The binder covers a largely hydrophobic surface of a PemK/MazF family toxin from Actinomycetes, formed by a helix, neighbouring strands and loops, with charged residues at its edges. The binder is a helical minibinder of 63 residues.

Target sequence: MSRTPRPGDIFYVTDVSLSLPPEDDREVHASRRPCLILSCEEKNSQPGWPILLIAPISSSTNRRTQYCVKLGAGEGNLPRKCWVRVPAVQPLAKDDISDYLGSISQARLEEVQAGLMMYMGIDLASTEEELGSAGITFDPSL

Starting binder: MTPYEKVMSAPAEVARAAIERLRERLRRVERAYPGDRLIVDFASDIYGVMIDLLERHLERLAQ

Every structure and outcome here is a computed prediction, not a laboratory measurement. Each round alters the template, the best design so far. Substituted residues are always the binder's, and the residues they contact are the target's.

## Round 1

Y4H changes a first-helix tyrosine lying against Glu110 and Glu111, while L53F enlarges a third-helix leucine touching Glu110, Gln113 and Ala114. Predicted affinity turns out far lower. Both new rings keep the same partners, so the contacts leave the loss unexplained.

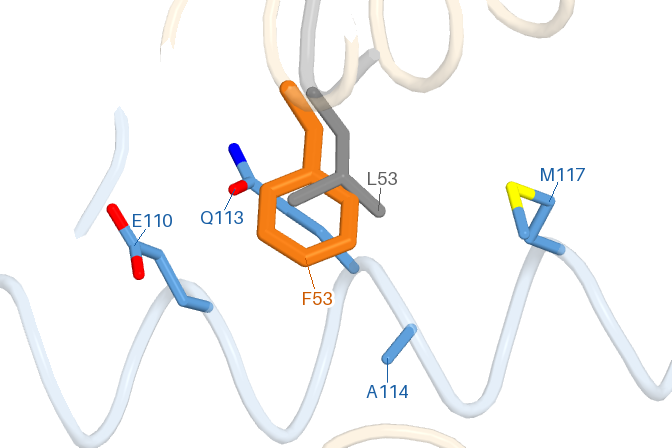
L53F beside target Glu110, Gln113, Ala114 and Met117, with the old side chain gray, the new one orange and target residues blue. Throughout, dashed lines are the polar contacts of just the one model drawn; the text counts only contacts that most of the models share.

## Round 2

Y4L replaces the same tyrosine, A10W a loop alanine grazing Leu124, and S44K a third-helix serine that hydrogen-bonds to Lys43 and touches Trp49. The variant's modelled binding is much weaker than the template's. Leu4 adds Ala114 and Trp10 meets Met117 and Leu124, but Lys44 loses the hydrogen bonds. Placing lysine beside lysine may contribute.

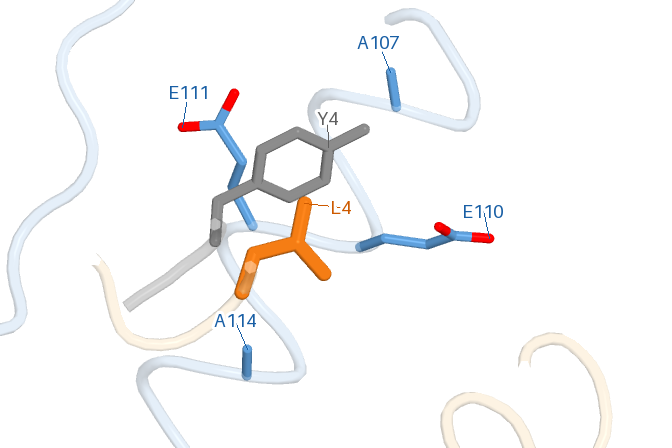
Y4L beside target Ala107, Glu110, Glu111 and Ala114.

## Round 3

A10K changes the loop alanine near Leu124. In the second helix, L22A shortens a leucine resting on Ile122, and R25K replaces an arginine skimming Met120 and Ile122. The predicted complex seems more loosely bound. Lys10 reaches Leu124, but positions 22 and 25 lose steady contact, perhaps leaving Ile122 less well covered.

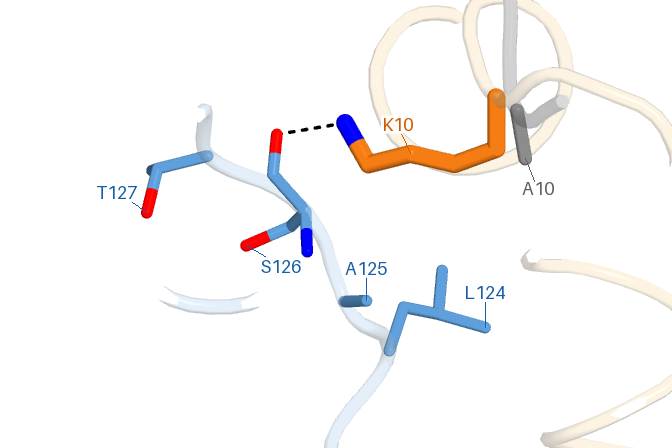
A10K beside target Leu124, Ala125, Ser126 and Thr127.

## Round 4

L53E puts an acid in place of the leucine against Glu110, Gln113 and Ala114, and R60I removes a third-helix salt bridge to Glu110. Computed affinity is far lower, with no reliable placement of the binder. Adding negative charge near Glu110 while removing positive charge is a plausible cause.

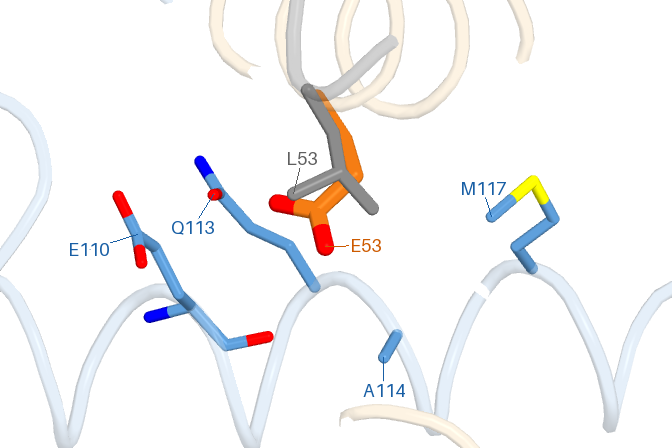
L53E with target Glu110, Gln113, Ala114 and Met117.

## Round 5

P3T replaces a first-helix proline against Ala114, Gly115 and Met118, and A10P stiffens the loop near Leu124. F42L removes a third-helix ring touching target Leu53, Gln90 and Pro91. Predicted binding is much weaker than the template's. The binder's position is too uncertain to assign contacts or single out a cause.

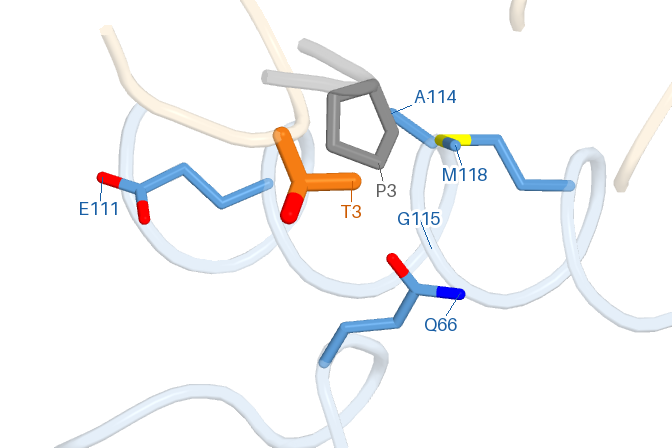
P3T with target Ala114, Gly115 and Met118.

## Round 6

P11E changes a loop proline brushing Glu128, and V49R a third-helix valine nestled among target Leu38, Gln113 and Leu116. The modelled complex seems far looser and has no dependable arrangement. A long, charged arginine probably suits the valine's mostly nonpolar niche poorly, and Glu11 may repel Glu128.

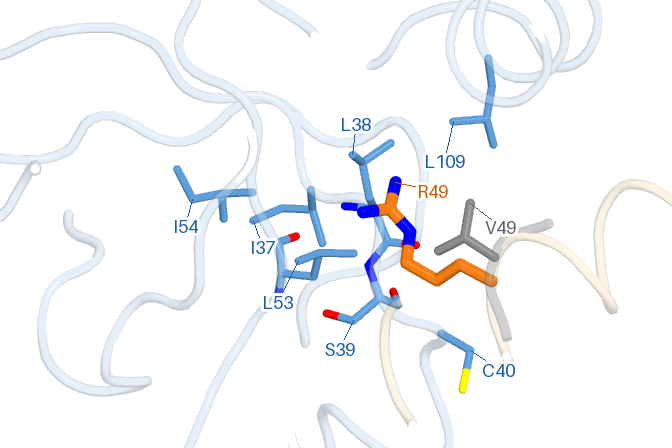
V49R laid onto the template's pose, near target Leu38, Ser39, Leu53 and Leu109.

## Round 7

K6Q replaces a first-helix lysine grazing Leu124, and M50I a third-helix methionine against Met117 and Met120. Predicted affinity turns out higher, and this becomes the template. Gln6 touches Leu124 and hydrogen-bonds to its backbone and to Asp123, while Ile50 meets Leu116 and Met117. The new hydrogen bonds or the less flexible hydrophobic side chain could account for the gain.

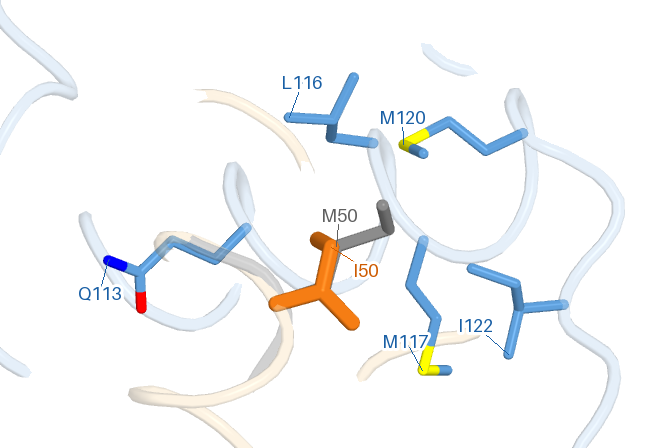
M50I among target Leu116, Met117, Met120 and Ile122.

## Round 8

E13M changes a second-helix glutamate touching Phe138, and I46F a third-helix isoleucine against target Leu53 and Met120. Modelled binding is about as strong as in the template, which stays. Met13 moves to Leu131 and Ile136, and Phe46 adds Val89 and Leu116. The ring apparently fits, but the wider contact brings no net benefit.

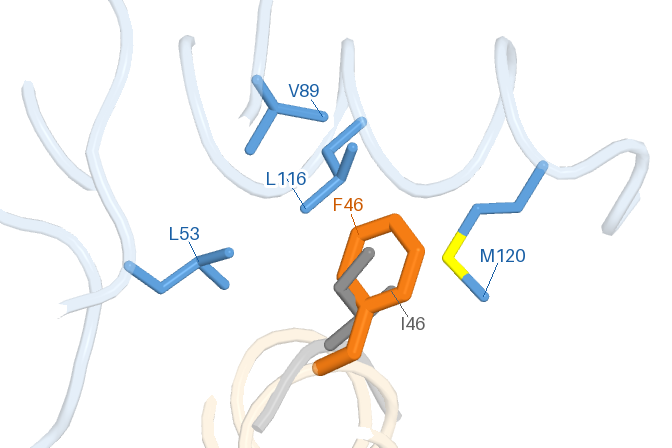
I46F among target Leu53, Val89, Leu116 and Met120.

## Round 9

V7L lengthens a first-helix valine against Met117 and Leu124. In the third helix, S44Y replaces the serine bonded to Lys43, and Y47L a tyrosine on Met120. The predicted complex seems more loosely bound. Both leucines only brush the target and Tyr44 finds no steady partner, so any of these weakened contacts may matter.

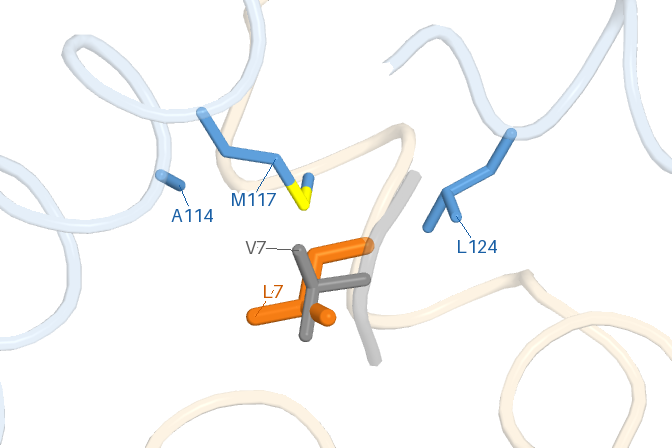
V7L beside target Ala114, Met117 and Leu124.

## Round 10

R21E reverses the charge of a second-helix arginine that hydrogen-bonds to Thr127 and forms a salt bridge with Glu130. Computed affinity turns out higher, giving a new template. Glu21 gives up both links and lies against Ile122, while binder Arg25 gains a hydrogen bond to the backbone of Met120. The glutamate may help position Arg25, one helical turn away.

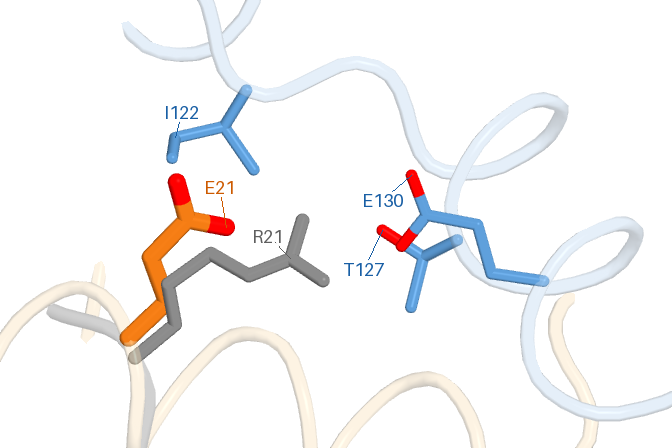
R21E with target Ile122, Thr127 and Glu130.

## Round 11

P3L replaces the proline against Ala114, Gly115 and Met118, and V49D the valine among target Leu38, Gln113 and Leu116. The variant's predicted binding is much weaker than the template's. Leu3 keeps only Met118 and adds Tyr67, while Asp49 keeps only Leu38. Partly burying a charge is probably costly, and the proline's close fit is lost too.

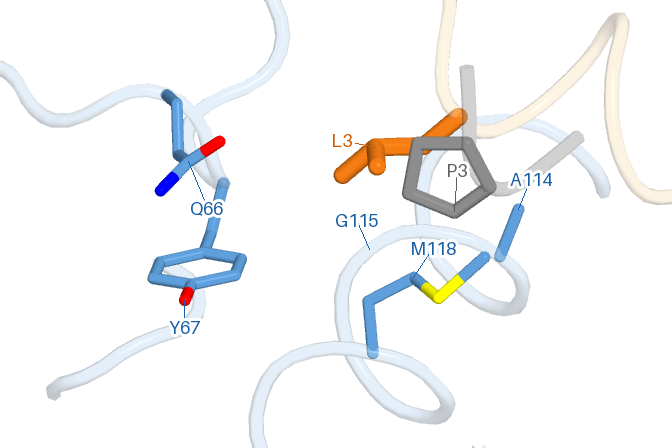
P3L with target Tyr67, Ala114, Gly115 and Met118.

## Round 12

L22A trims the leucine on Ile122. In the third helix, D41F replaces an aspartate against Trp49, and I46T the isoleucine touching target Leu53 and Met120. The modelled complex seems more tightly bound, and all three substitutions enter the template.

Phe41 spreads across Trp49, Pro50 and Ile51, Thr46 meets Leu116 and Met120, and Ala22 just grazes Ile122. Binder Arg25 adds a hydrogen bond to the backbone of Gly121. An aromatic ring plausibly suits the Trp49 patch better than an acid, though its share is not isolated. L22A also appeared in round 3, so its companions or the template seem to matter.

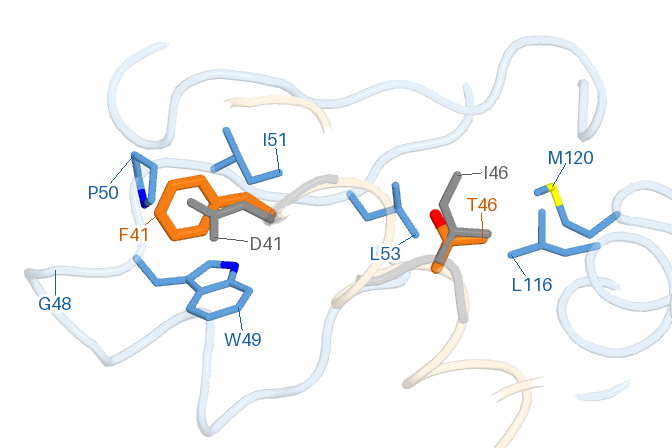
D41F and I46T with target Trp49, Pro50, Ile51, Leu53, Leu116 and Met120.

## Round 13

Y4N replaces the tyrosine against Glu110 and Glu111, and E13V a glutamate now skimming Leu131, Thr137 and Phe138. Predicted affinity turns out far lower. The binder shifts, neither new residue holds a steady contact, and binder Pro3 leaves its site. The tyrosine may help seat the first helix.

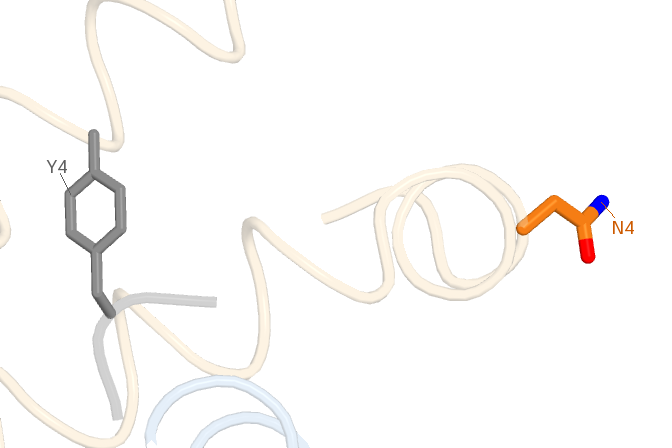
Y4N, with the template binder laid onto the variant's pose and no target residue near enough to draw.

## Round 14

F42V shrinks the ring touching target Leu53, Gln90 and Pro91. Computed binding is about as strong as in the template, which is kept. Val42 meets Ile51 and Pro91, and binder Leu38 also reaches Ile51. A ring seems dispensable here, at least with binder Phe41 alongside.

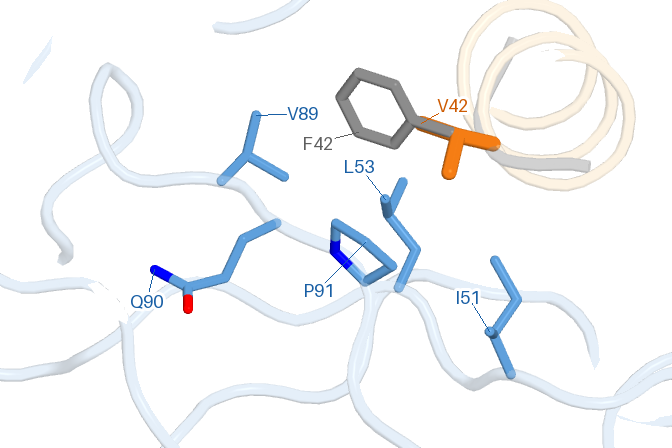
F42V with target Ile51, Leu53, Gln90 and Pro91.

## Round 15

Y4R replaces the tyrosine by Glu110 and Glu111, and V49Q the valine among target Leu38, Gln113 and Leu116. D45I removes a third-helix aspartate that forms a salt bridge with Lys43 and hydrogen-bonds to Trp49. The predicted complex seems far looser.

Arg4 gains a salt bridge to Glu110, and Gln49 hydrogen-bonds to Gln113 and the backbone of target Leu38. Ile45 touches Ser39 and target Leu53 but loses the aspartate's polar links, and binder Ser44 also releases Lys43. The new bonds apparently cannot make up for what is removed.

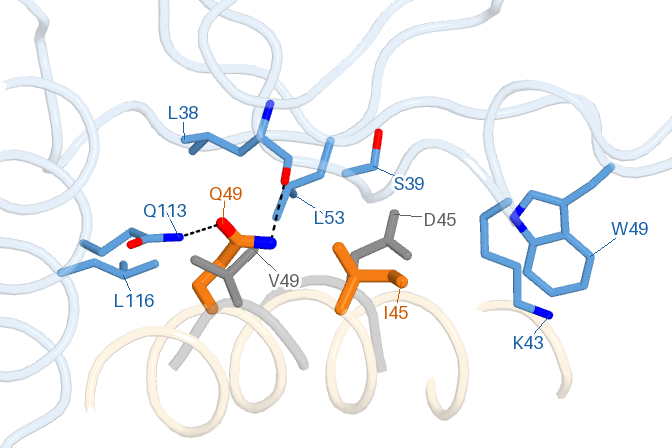
D45I and V49Q with target Leu38, Lys43, Trp49, Gln113 and Leu116.

## Round 16

E13M changes the glutamate near Leu131, Thr137 and Phe138, and A22G the alanine grazing Ile122. R25K replaces the arginine bonded to the backbone of Met120 and Gly121. Modelled affinity is essentially unchanged, and the template stays. Met13 meets Ile136 and Phe138, Gly22 still skims Ile122, and Lys25 loses the hydrogen bonds. New binder contacts with target Leu142 may offset that loss.

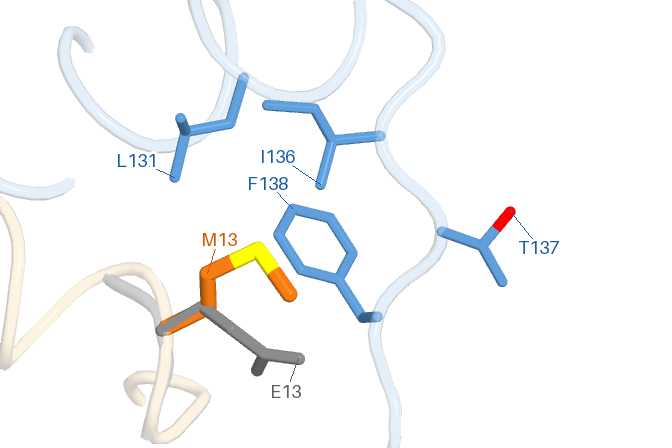
E13M beside target Leu131, Ile136, Thr137 and Phe138.

## Round 17

R56F replaces a third-helix arginine that forms a salt bridge with Glu110 and hydrogen-bonds to Gln113. Predicted binding is about as strong as in the template, which is retained. Phe56 lies against Gln106 and Glu110, suggesting that surface contact can substitute for these polar links.

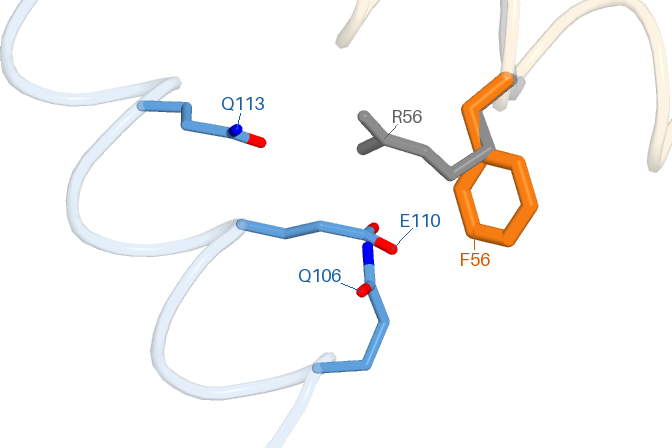
R56F beside target Gln106, Glu110 and Gln113.

## What the predictions favor

The best design is the round 12 template, carrying K6Q, R21E, L22A, D41F, I46T and M50I. It is predicted to bind far better than the start, with a confidently modelled interface.

Final binder: MTPYEQVMSAPAEVARAAIEEARERLRRVERAYPGDRLIVFFASDTYGVIIDLLERHLERLAQ

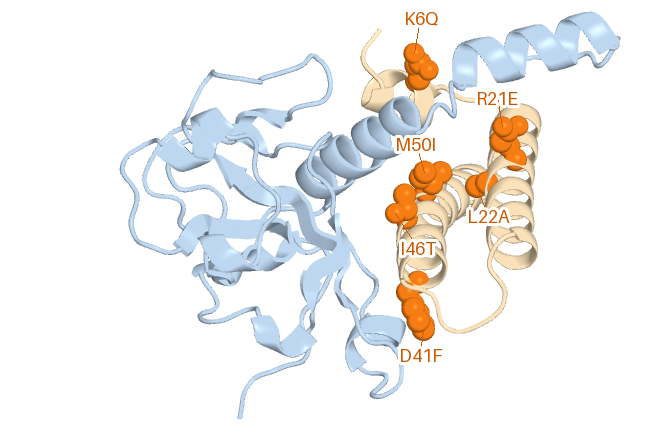
The final complex, with the target pale blue, the binder pale orange and side chains that differ from the start as orange spheres.

The predictions favor compact, nonpolar binder residues along the target helix from Glu110 to Met120: Pro3, Val7, Val49, Ile50 and Leu53, with Tyr4 against the glutamates. Near the target's strands, they favor a design with aromatic Phe41 over Trp49 and with small, polar Ser44 and acidic Asp45 facing Lys43. Binder Gln6 and Glu21 accompany gains around target Leu124 and Ile122, while Arg60 pairs with target Glu110. Only R21E improves the prediction on its own.

Binder positions 42 and 56 tolerate valine and phenylalanine respectively, and positions 13, 22 and 46 also appear adaptable. The changes to avoid are polar or charged residues at binder position 49, bulky ones at 44, and replacement of Pro3, Tyr4 or Leu53. Each was tried only alongside other substitutions, but every such variant is predicted to bind more weakly.